Researcher: The binder, a nanobody, covers a patch of loops, helix and strand on beta-phosphoglucomutase from Chlamydiia.

The target sequence: MNFLQCDAIFFDFDGLLVNTEHLHFEAYRQMMLQNDASFPWDFPTFASVAHKSSTGLRKMITAHAPKLVEQKGWDTLYNEKKACYQALLKQGCLELMSGAEEILNRVKESKIPHCVVTNSTKEQVELIQEHLPILKQIPLWVTREDYDNPKPAPDGYLKAIELLKASGKMVGFEDALRGIRSLQGAKIDPILICSPDHPQMEEVSHEDFPHFSSFHQMLNSHFL

The starting design: QVQLVESGGGLVRPGGSLRLSCAASGSISDFNTMGWYRQAPGKQRELVARINSRGYTKYADSVKGRFTISRDNAKNAVYLQMNSLKPEDTAVYYCNALYVFDSVEEYWGQGTQVTVSS

Predicted starting complex, target first:
Amino acid sequence: MNFLQCDAIFFDFDGLLVNTEHLHFEAYRQMMLQNDASFPWDFPTFASVAHKSSTGLRKMITAHAPKLVEQKGWDTLYNEKKACYQALLKQGCLELMSGAEEILNRVKESKIPHCVVTNSTKEQVELIQEHLPILKQIPLWVTREDYDNPKPAPDGYLKAIELLKASGKMVGFEDALRGIRSLQGAKIDPILICSPDHPQMEEVSHEDFPHFSSFHQMLNSHFL
Amino acid sequence: QVQLVESGGGLVRPGGSLRLSCAASGSISDFNTMGWYRQAPGKQRELVARINSRGYTKYADSVKGRFTISRDNAKNAVYLQMNSLKPEDTAVYYCNALYVFDSVEEYWGQGTQVTVSS
């Protein structure tokens, strides 16, 4: 498959183009430690919980530290987590994922219409763009506010197709199965970019779509 | 400055044919998508047909089999052959072009009237 012979390309954002899942993990860890609570989870466990539900992290933390959550309240703790996340951004911990810059440059040079479709809000996206200016070169961003139902529903990708007036061969990149389902529902050919260590890879081994450990690995594989 | 100029509109009897043309001028010669929209009085503007630079097309259901879109990339032009015209096709027809590079840039023509009447 030559991905550069597509008519439109659709990118996820968090965990695909940028290391924001790791930054959220570290921000929660710092928030818990500054409140004298342990943080016993490794990144794969954290990521698995975060990928499954919007409330999973809150439930996991509340079960682990019920007195802290009762004493301060979840909203206060979440605001402290957001402050830790902001501090990580200011410290320069935000990075592009392996091969993301090369893919974005190749797609731009080939003049292929492309966009990001993310469950993140416009505010969250703008904050990250300020720290990684290459992201400002992406011609279209479909953020959480632009569509009704979040991934795994196809709504965001359907909105992106409409805004790009896309037709022909369409390819989408995702780091999570819920995003793959969103692409499939929009009839976009999916490609998974995900570390082989991620727990979802057990389920992926039974699937029929292409997957790679990184954009860098994909670029070296002659898949293009 | 990009400018889209439509031509080929007019008055035609039911069952007749018209060919709309739209030529783009200015700094952009490699539009990703070109197409035709229409707006009848009291109605919202609707897609009629669009075509990308590789020739993939999309048609409104109401015009399938009667209208054919084509484009000439070298002339930076898009055409709409309209056959078997019906009174319901009466509308202002607008050329549209989309350029996607650093941002999504959408351009519209001034419109050309198509009237299908006995």

Modeller: Structures and binding outcomes here are all computed predictions, not measurements. Numbering runs sequentially along each chain, and every substitution is in the binder.

Researcher: The first trial puts tyrosine in place of Leu98, a CDR3 residue resting on target Leu164 and Lys165. Does it undermine the starting design?

Modeller: Yes, predicted binding weakens. No reliable pose emerges, so I can only infer that the ring is too bulky there.

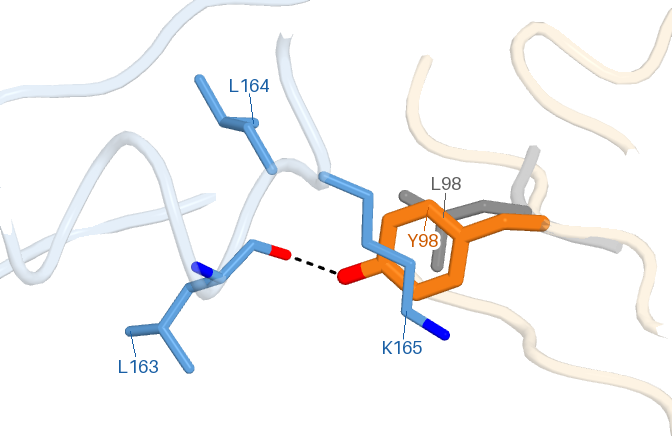
Tyrosine in place of Leu98 near target Leu164 and Lys165, with the old side chain gray, the new one orange and target residues blue. The close-ups each come from a single predicted structure, whose polar contacts are dashed; a bond that most other predictions lack is treated as absent in the text.

Researcher: Take serine in place of Asn32, isoleucine in place of Thr33 and tyrosine in place of Phe101. The originals touch target Pro113, Lys165, and Lys108 with Lys111, respectively. Which design ranks higher?

Modeller: The starting design, still the current lead, is predicted to bind more strongly. The variant's placement is uncertain, and no single substitution can be blamed.

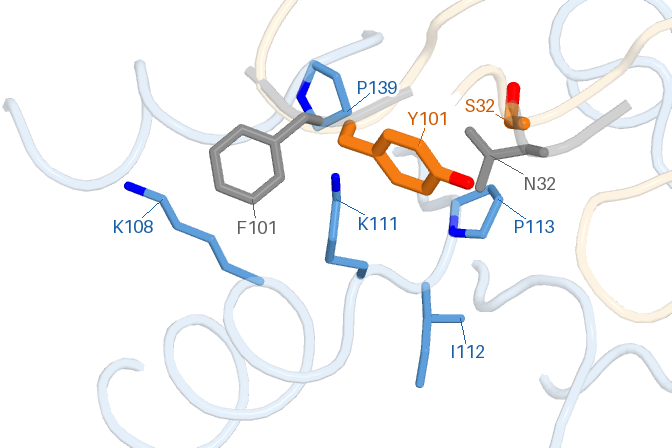
Tyrosine in place of Phe101 and serine in place of Asn32, near target Lys108, Lys111 and Pro113.

Researcher: Does aspartate in place of Asn32 alone, in CDR1 against target Pro113, gain or lose affinity?

Modeller: It loses a great deal of predicted affinity, with no dependable pose. The size hardly changes, so the likely cost is a charge beside nonpolar proline.

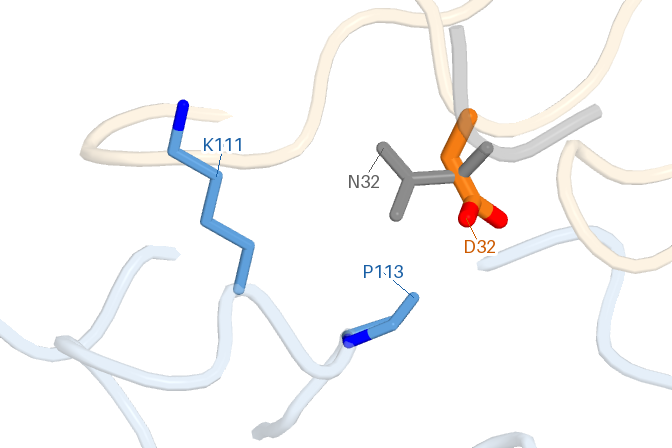
Aspartate in place of Asn32, near target Lys111 and Pro113.

Researcher: Glu105 in CDR3 makes no lasting target contact. Does lysine in place of Glu105 make the binder stickier?

Modeller: Yes, stickier in the prediction, and this becomes the current lead. The lysine makes no lasting contact either, and binder Asp30 loses its salt bridge to target Lys111. The contacts don't explain the gain.

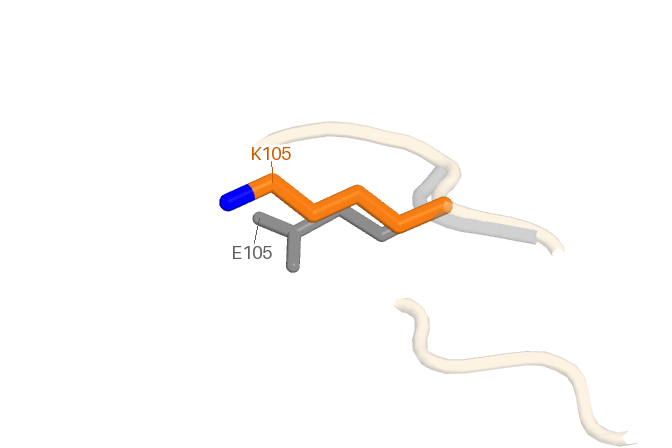
Lysine in place of Glu105, with no target residue close enough to draw.

Researcher: Is proline in place of Phe101, which lies against target Lys108 and Lys111, a gain or a loss?

Modeller: Seemingly a large loss in predicted binding. Proline keeps Lys111 but loses Lys108, although binder Arg50 gains a hydrogen bond to the target's Lys165 backbone. The ring probably spans both lysines' hydrocarbon stems, and proline may also distort CDR3.

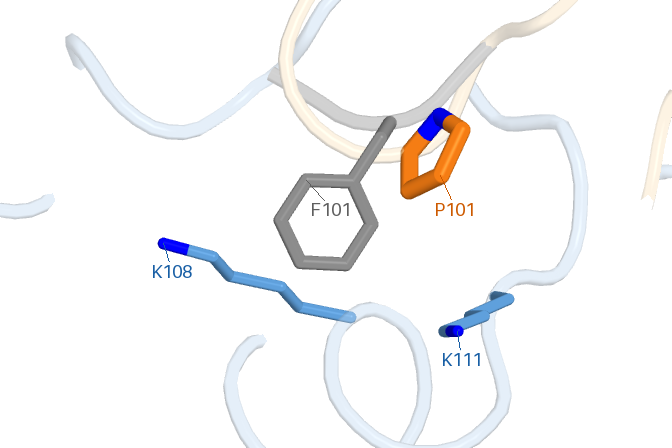
Proline in place of Phe101, near target Lys108 and Lys111.

Researcher: Arg50 in CDR2 leans on target Lys165 and hydrogen-bonds to the backbone of target Ala166. Does glutamate in place of Arg50 undermine the current lead?

Modeller: No, it is predicted to build on it and becomes the current lead, keeping Lys105. Glutamate only grazes Lys165, but binder Arg54 now meets target Cys6, and binder Val104 meets target Pro139. Removing a long, positive side chain beside a lysine may let the binder settle better.

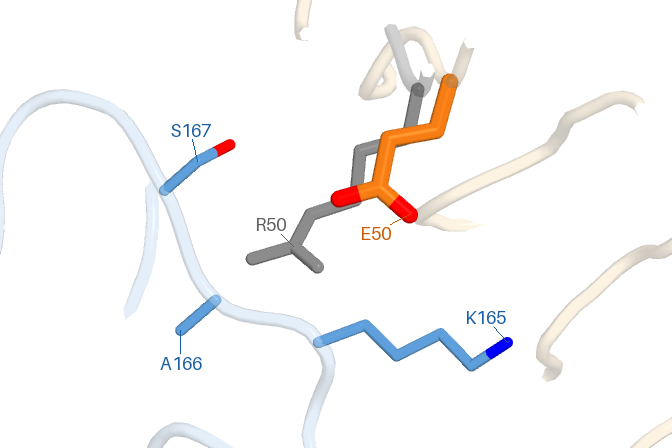
Glutamate in place of Arg50, near target Lys165, Ala166 and Ser167.

Researcher: Rank aspartate in place of Tyr56, a CDR2 residue covering target Asp7 and Gly168, against the current lead.

Modeller: The current lead is predicted to bind far more strongly. The variant has no trustworthy pose, but repulsion from Asp7 is a plausible cause.

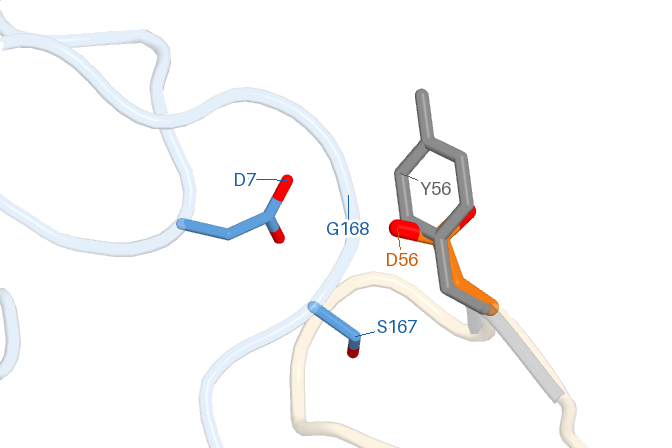
Aspartate in place of Tyr56, laid onto the earlier design's pose, near target Asp7, Ser167 and Gly168.

Researcher: Consider arginine in place of Asn32, tyrosine in place of Phe101 and tryptophan in place of Ser103. Asn32 touches target Pro113, Phe101 target Lys108 and Lys111, and Ser103 brushes target Pro139. What happens to affinity?

Modeller: Predicted affinity falls sharply, and the docking is unresolved. All three side chains grow, so crowding is possible, but their effects can't be separated.

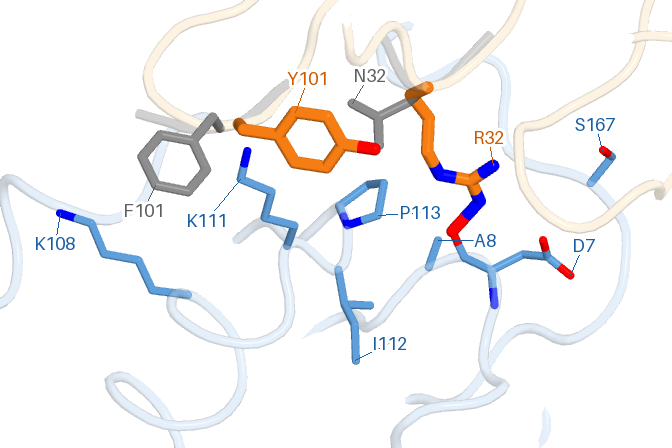
Arginine in place of Asn32 and tyrosine in place of Phe101, near target Lys108, Lys111 and Pro113.

Researcher: Next come leucine in place of Thr33, valine in place of Leu98 and methionine in place of Val104. Thr33 touches target Lys165 and hydrogen-bonds to its backbone, Leu98 meets target Leu164 and Lys165, and Val104 meets target Pro139 and Leu140. Stickier?

Modeller: No, far less sticky by prediction, with no convincing pose. All the new residues are hydrophobic, which suggests that shape matters as well as greasiness.

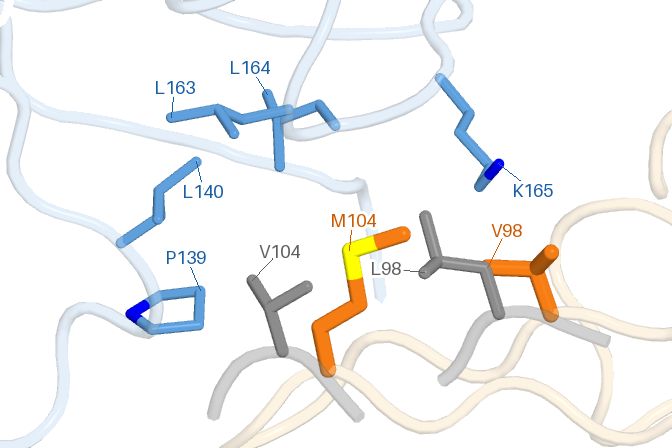
Methionine in place of Val104 and valine in place of Leu98, near target Pro139, Leu140, Leu164 and Lys165.

Researcher: Suppose we put serine in place of Thr33, tryptophan in place of Phe101 and arginine in place of Ser103. The originals contact target Lys165, the Lys108 and Lys111 pair, and, faintly, Pro139. Gain or loss?

Modeller: Seemingly a heavy loss in computed binding, and the binder can't be placed reliably. Extra bulk and positive charge near the target's lysines might contribute, though nothing isolates either.

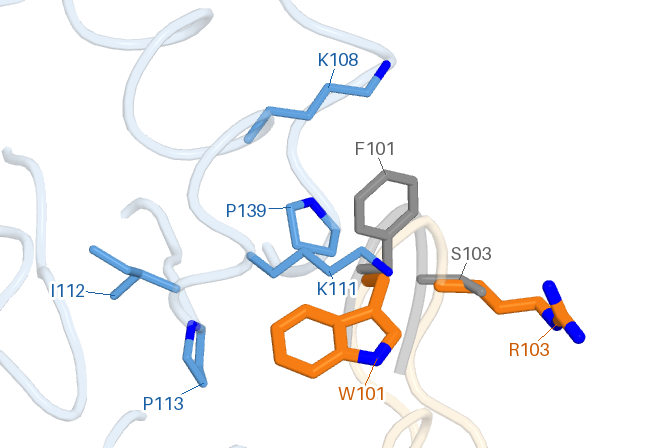
Tryptophan in place of Phe101 and arginine in place of Ser103, near target Lys108, Lys111 and Pro139.

Researcher: Asn52 in CDR2 hydrogen-bonds to target Asp7 and Ser167. Does serine in place of Asn52 undermine the current lead?

Modeller: Yes, severely, according to the prediction. Serine loses those bonds and just skims Ser167. Binder Thr33 also loses its bond to the target's Lys165 backbone, and binder Arg54 its contact with target Cys6. Serine is probably too short to do the amide's job.

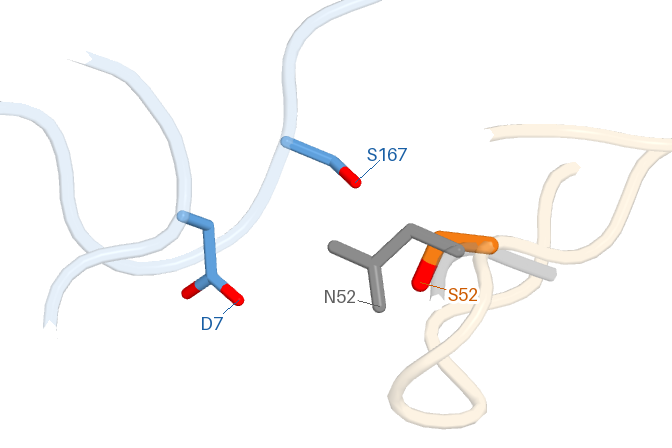
Serine in place of Asn52, near target Asp7 and Ser167.

Researcher: Rank proline in place of Tyr56, tryptophan in place of Leu98 and proline in place of Val100. On the target, Tyr56 covers Asp7 and Gly168, Leu98 meets Leu164 and Lys165, and Val100 nestles among Pro113, Pro139 and Leu164.

Modeller: The current lead is far stronger in predicted binding. The variant finds no credible pose. The prolines could bend their loops or the tryptophan could clash, but the cause stays open.

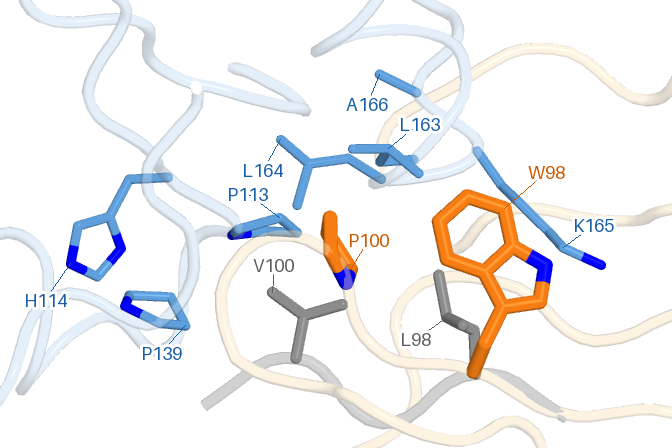
Tryptophan in place of Leu98 and proline in place of Val100, laid onto the earlier design's pose, near target Pro113, Pro139, Leu164 and Lys165.

Researcher: Now take serine in place of Asn32, valine in place of Thr33 and asparagine in place of Glu50. Asn32 touches target Pro113, Thr33 touches and hydrogen-bonds to target Lys165, and Glu50 grazes that lysine. Does affinity rise or fall?

Modeller: Predicted affinity rises, and all three substitutions enter the current lead. Ser32 only brushes Pro113, Val33 rests on Lys165 without the hydrogen bond, and Asn50 still grazes it. Valine's threonine-like shape may suit the lysine's stem, but credit can't be assigned, and Ser32 also appears in an earlier losing combination. Glutamate's negative charge seems dispensable.

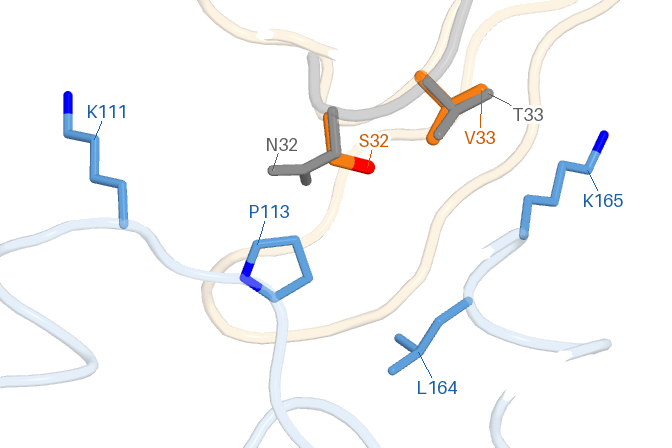
Valine in place of Thr33 and serine in place of Asn32, near target Pro113, Leu164 and Lys165.

Researcher: Does serine in place of Leu98, against target Leu164 and Lys165, make the binder stickier?

Modeller: No, it is modelled as much less sticky. Serine loses Leu164 and scarcely reaches Lys165, while binder Phe101 slips off target Lys108. Together with the tyrosine result, this suggests a site that fits a medium-sized hydrophobic side chain.

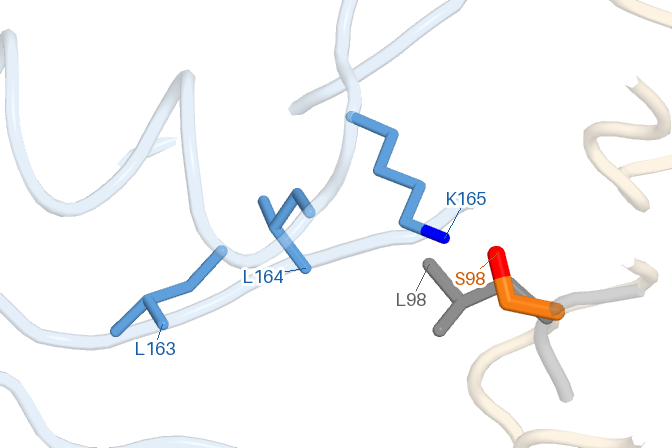
Serine in place of Leu98, near target Leu163, Leu164 and Lys165.

Researcher: Tyr56 now lies over target Ser167 and Gly168. Is asparagine in place of Tyr56 a gain or a loss?

Modeller: Seemingly neither. Predicted binding is about level, so the current lead keeps tyrosine. Asparagine holds only Gly168, and binder Arg54 loses its hydrogen bond to the target's Gln5 backbone. The ring appears optional, which points to charge as aspartate's problem, although that trial starts from an earlier lead.

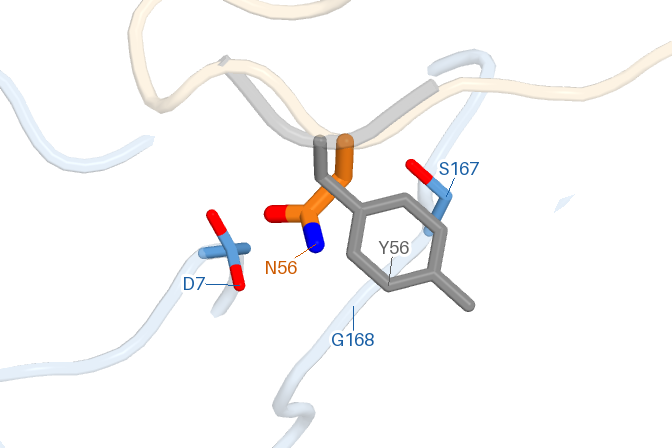
Asparagine in place of Tyr56, near target Asp7, Ser167 and Gly168.

Researcher: Ser32 makes only slight contact with target Pro113. Does methionine in place of Ser32 undermine the current lead?

Modeller: Yes, predicted binding drops steeply. Methionine sits more fully against Pro113, but binder Val104 loses target Leu140. The longer side chain may prop the binder away from that hydrophobic contact.

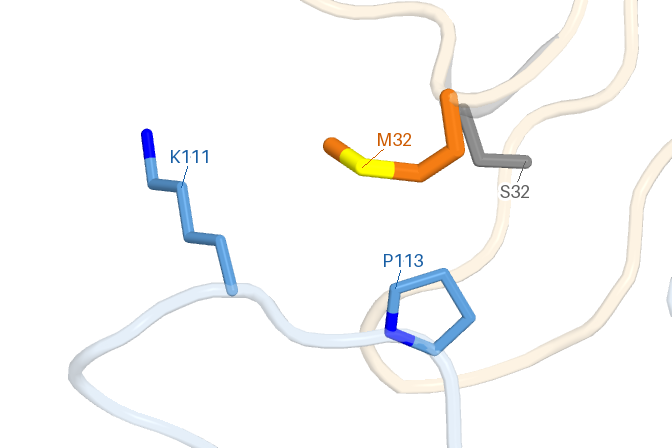
Methionine in place of Ser32, near target Lys111 and Pro113.

Researcher: Which design is best overall?

Modeller: The one carrying Ser32, Val33, Asn50 and Lys105. It is predicted to bind far better than the start, with a confidently modelled interface.

Its sequence: QVQLVESGGGLVRPGGSLRLSCAASGSISDFSVMGWYRQAPGKQRELVANINSRGYTKYADSVKGRFTISRDNAKNAVYLQMNSLKPEDTAVYYCNALYVFDSVKEYWGQGTQVTVSS

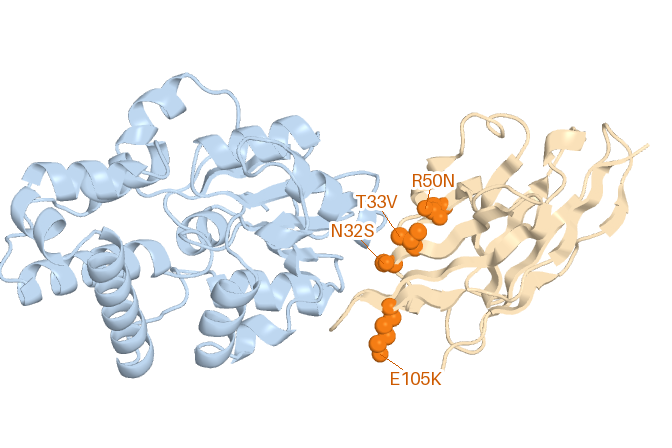
The whole final complex, with the target pale blue, the binder pale orange and side chains that differ from the start as orange spheres.

Researcher: What does this target want from a binder?

Modeller: The predictions favor surrounding target Lys165, with binder Val33 and Leu98 against it, Tyr37 and Asn96 hydrogen-bonding to it, and Glu106 forming a salt bridge. Binder Leu98, Val100 and Val104 cover the target's hydrophobic Pro113, Pro139, Leu140 and Leu164. Binder Phe101 spans target Lys108 and Lys111, with binder Asp102 pairing with Lys108. At target Asp7, the binder offers Asn52's amide and Arg54's positive charge. Of these positions, only 52, 98 and 101 are tested singly, and each prefers its original residue.

Elsewhere on the binder, the predictions favor a small neutral residue at 32, something shorter than arginine and not positive at 50, tyrosine or asparagine at 56, and lysine over glutamate at 105. Avoid aspartate at 32 or 56, methionine at 32, serine at 52, tyrosine or serine at 98, and proline at 101.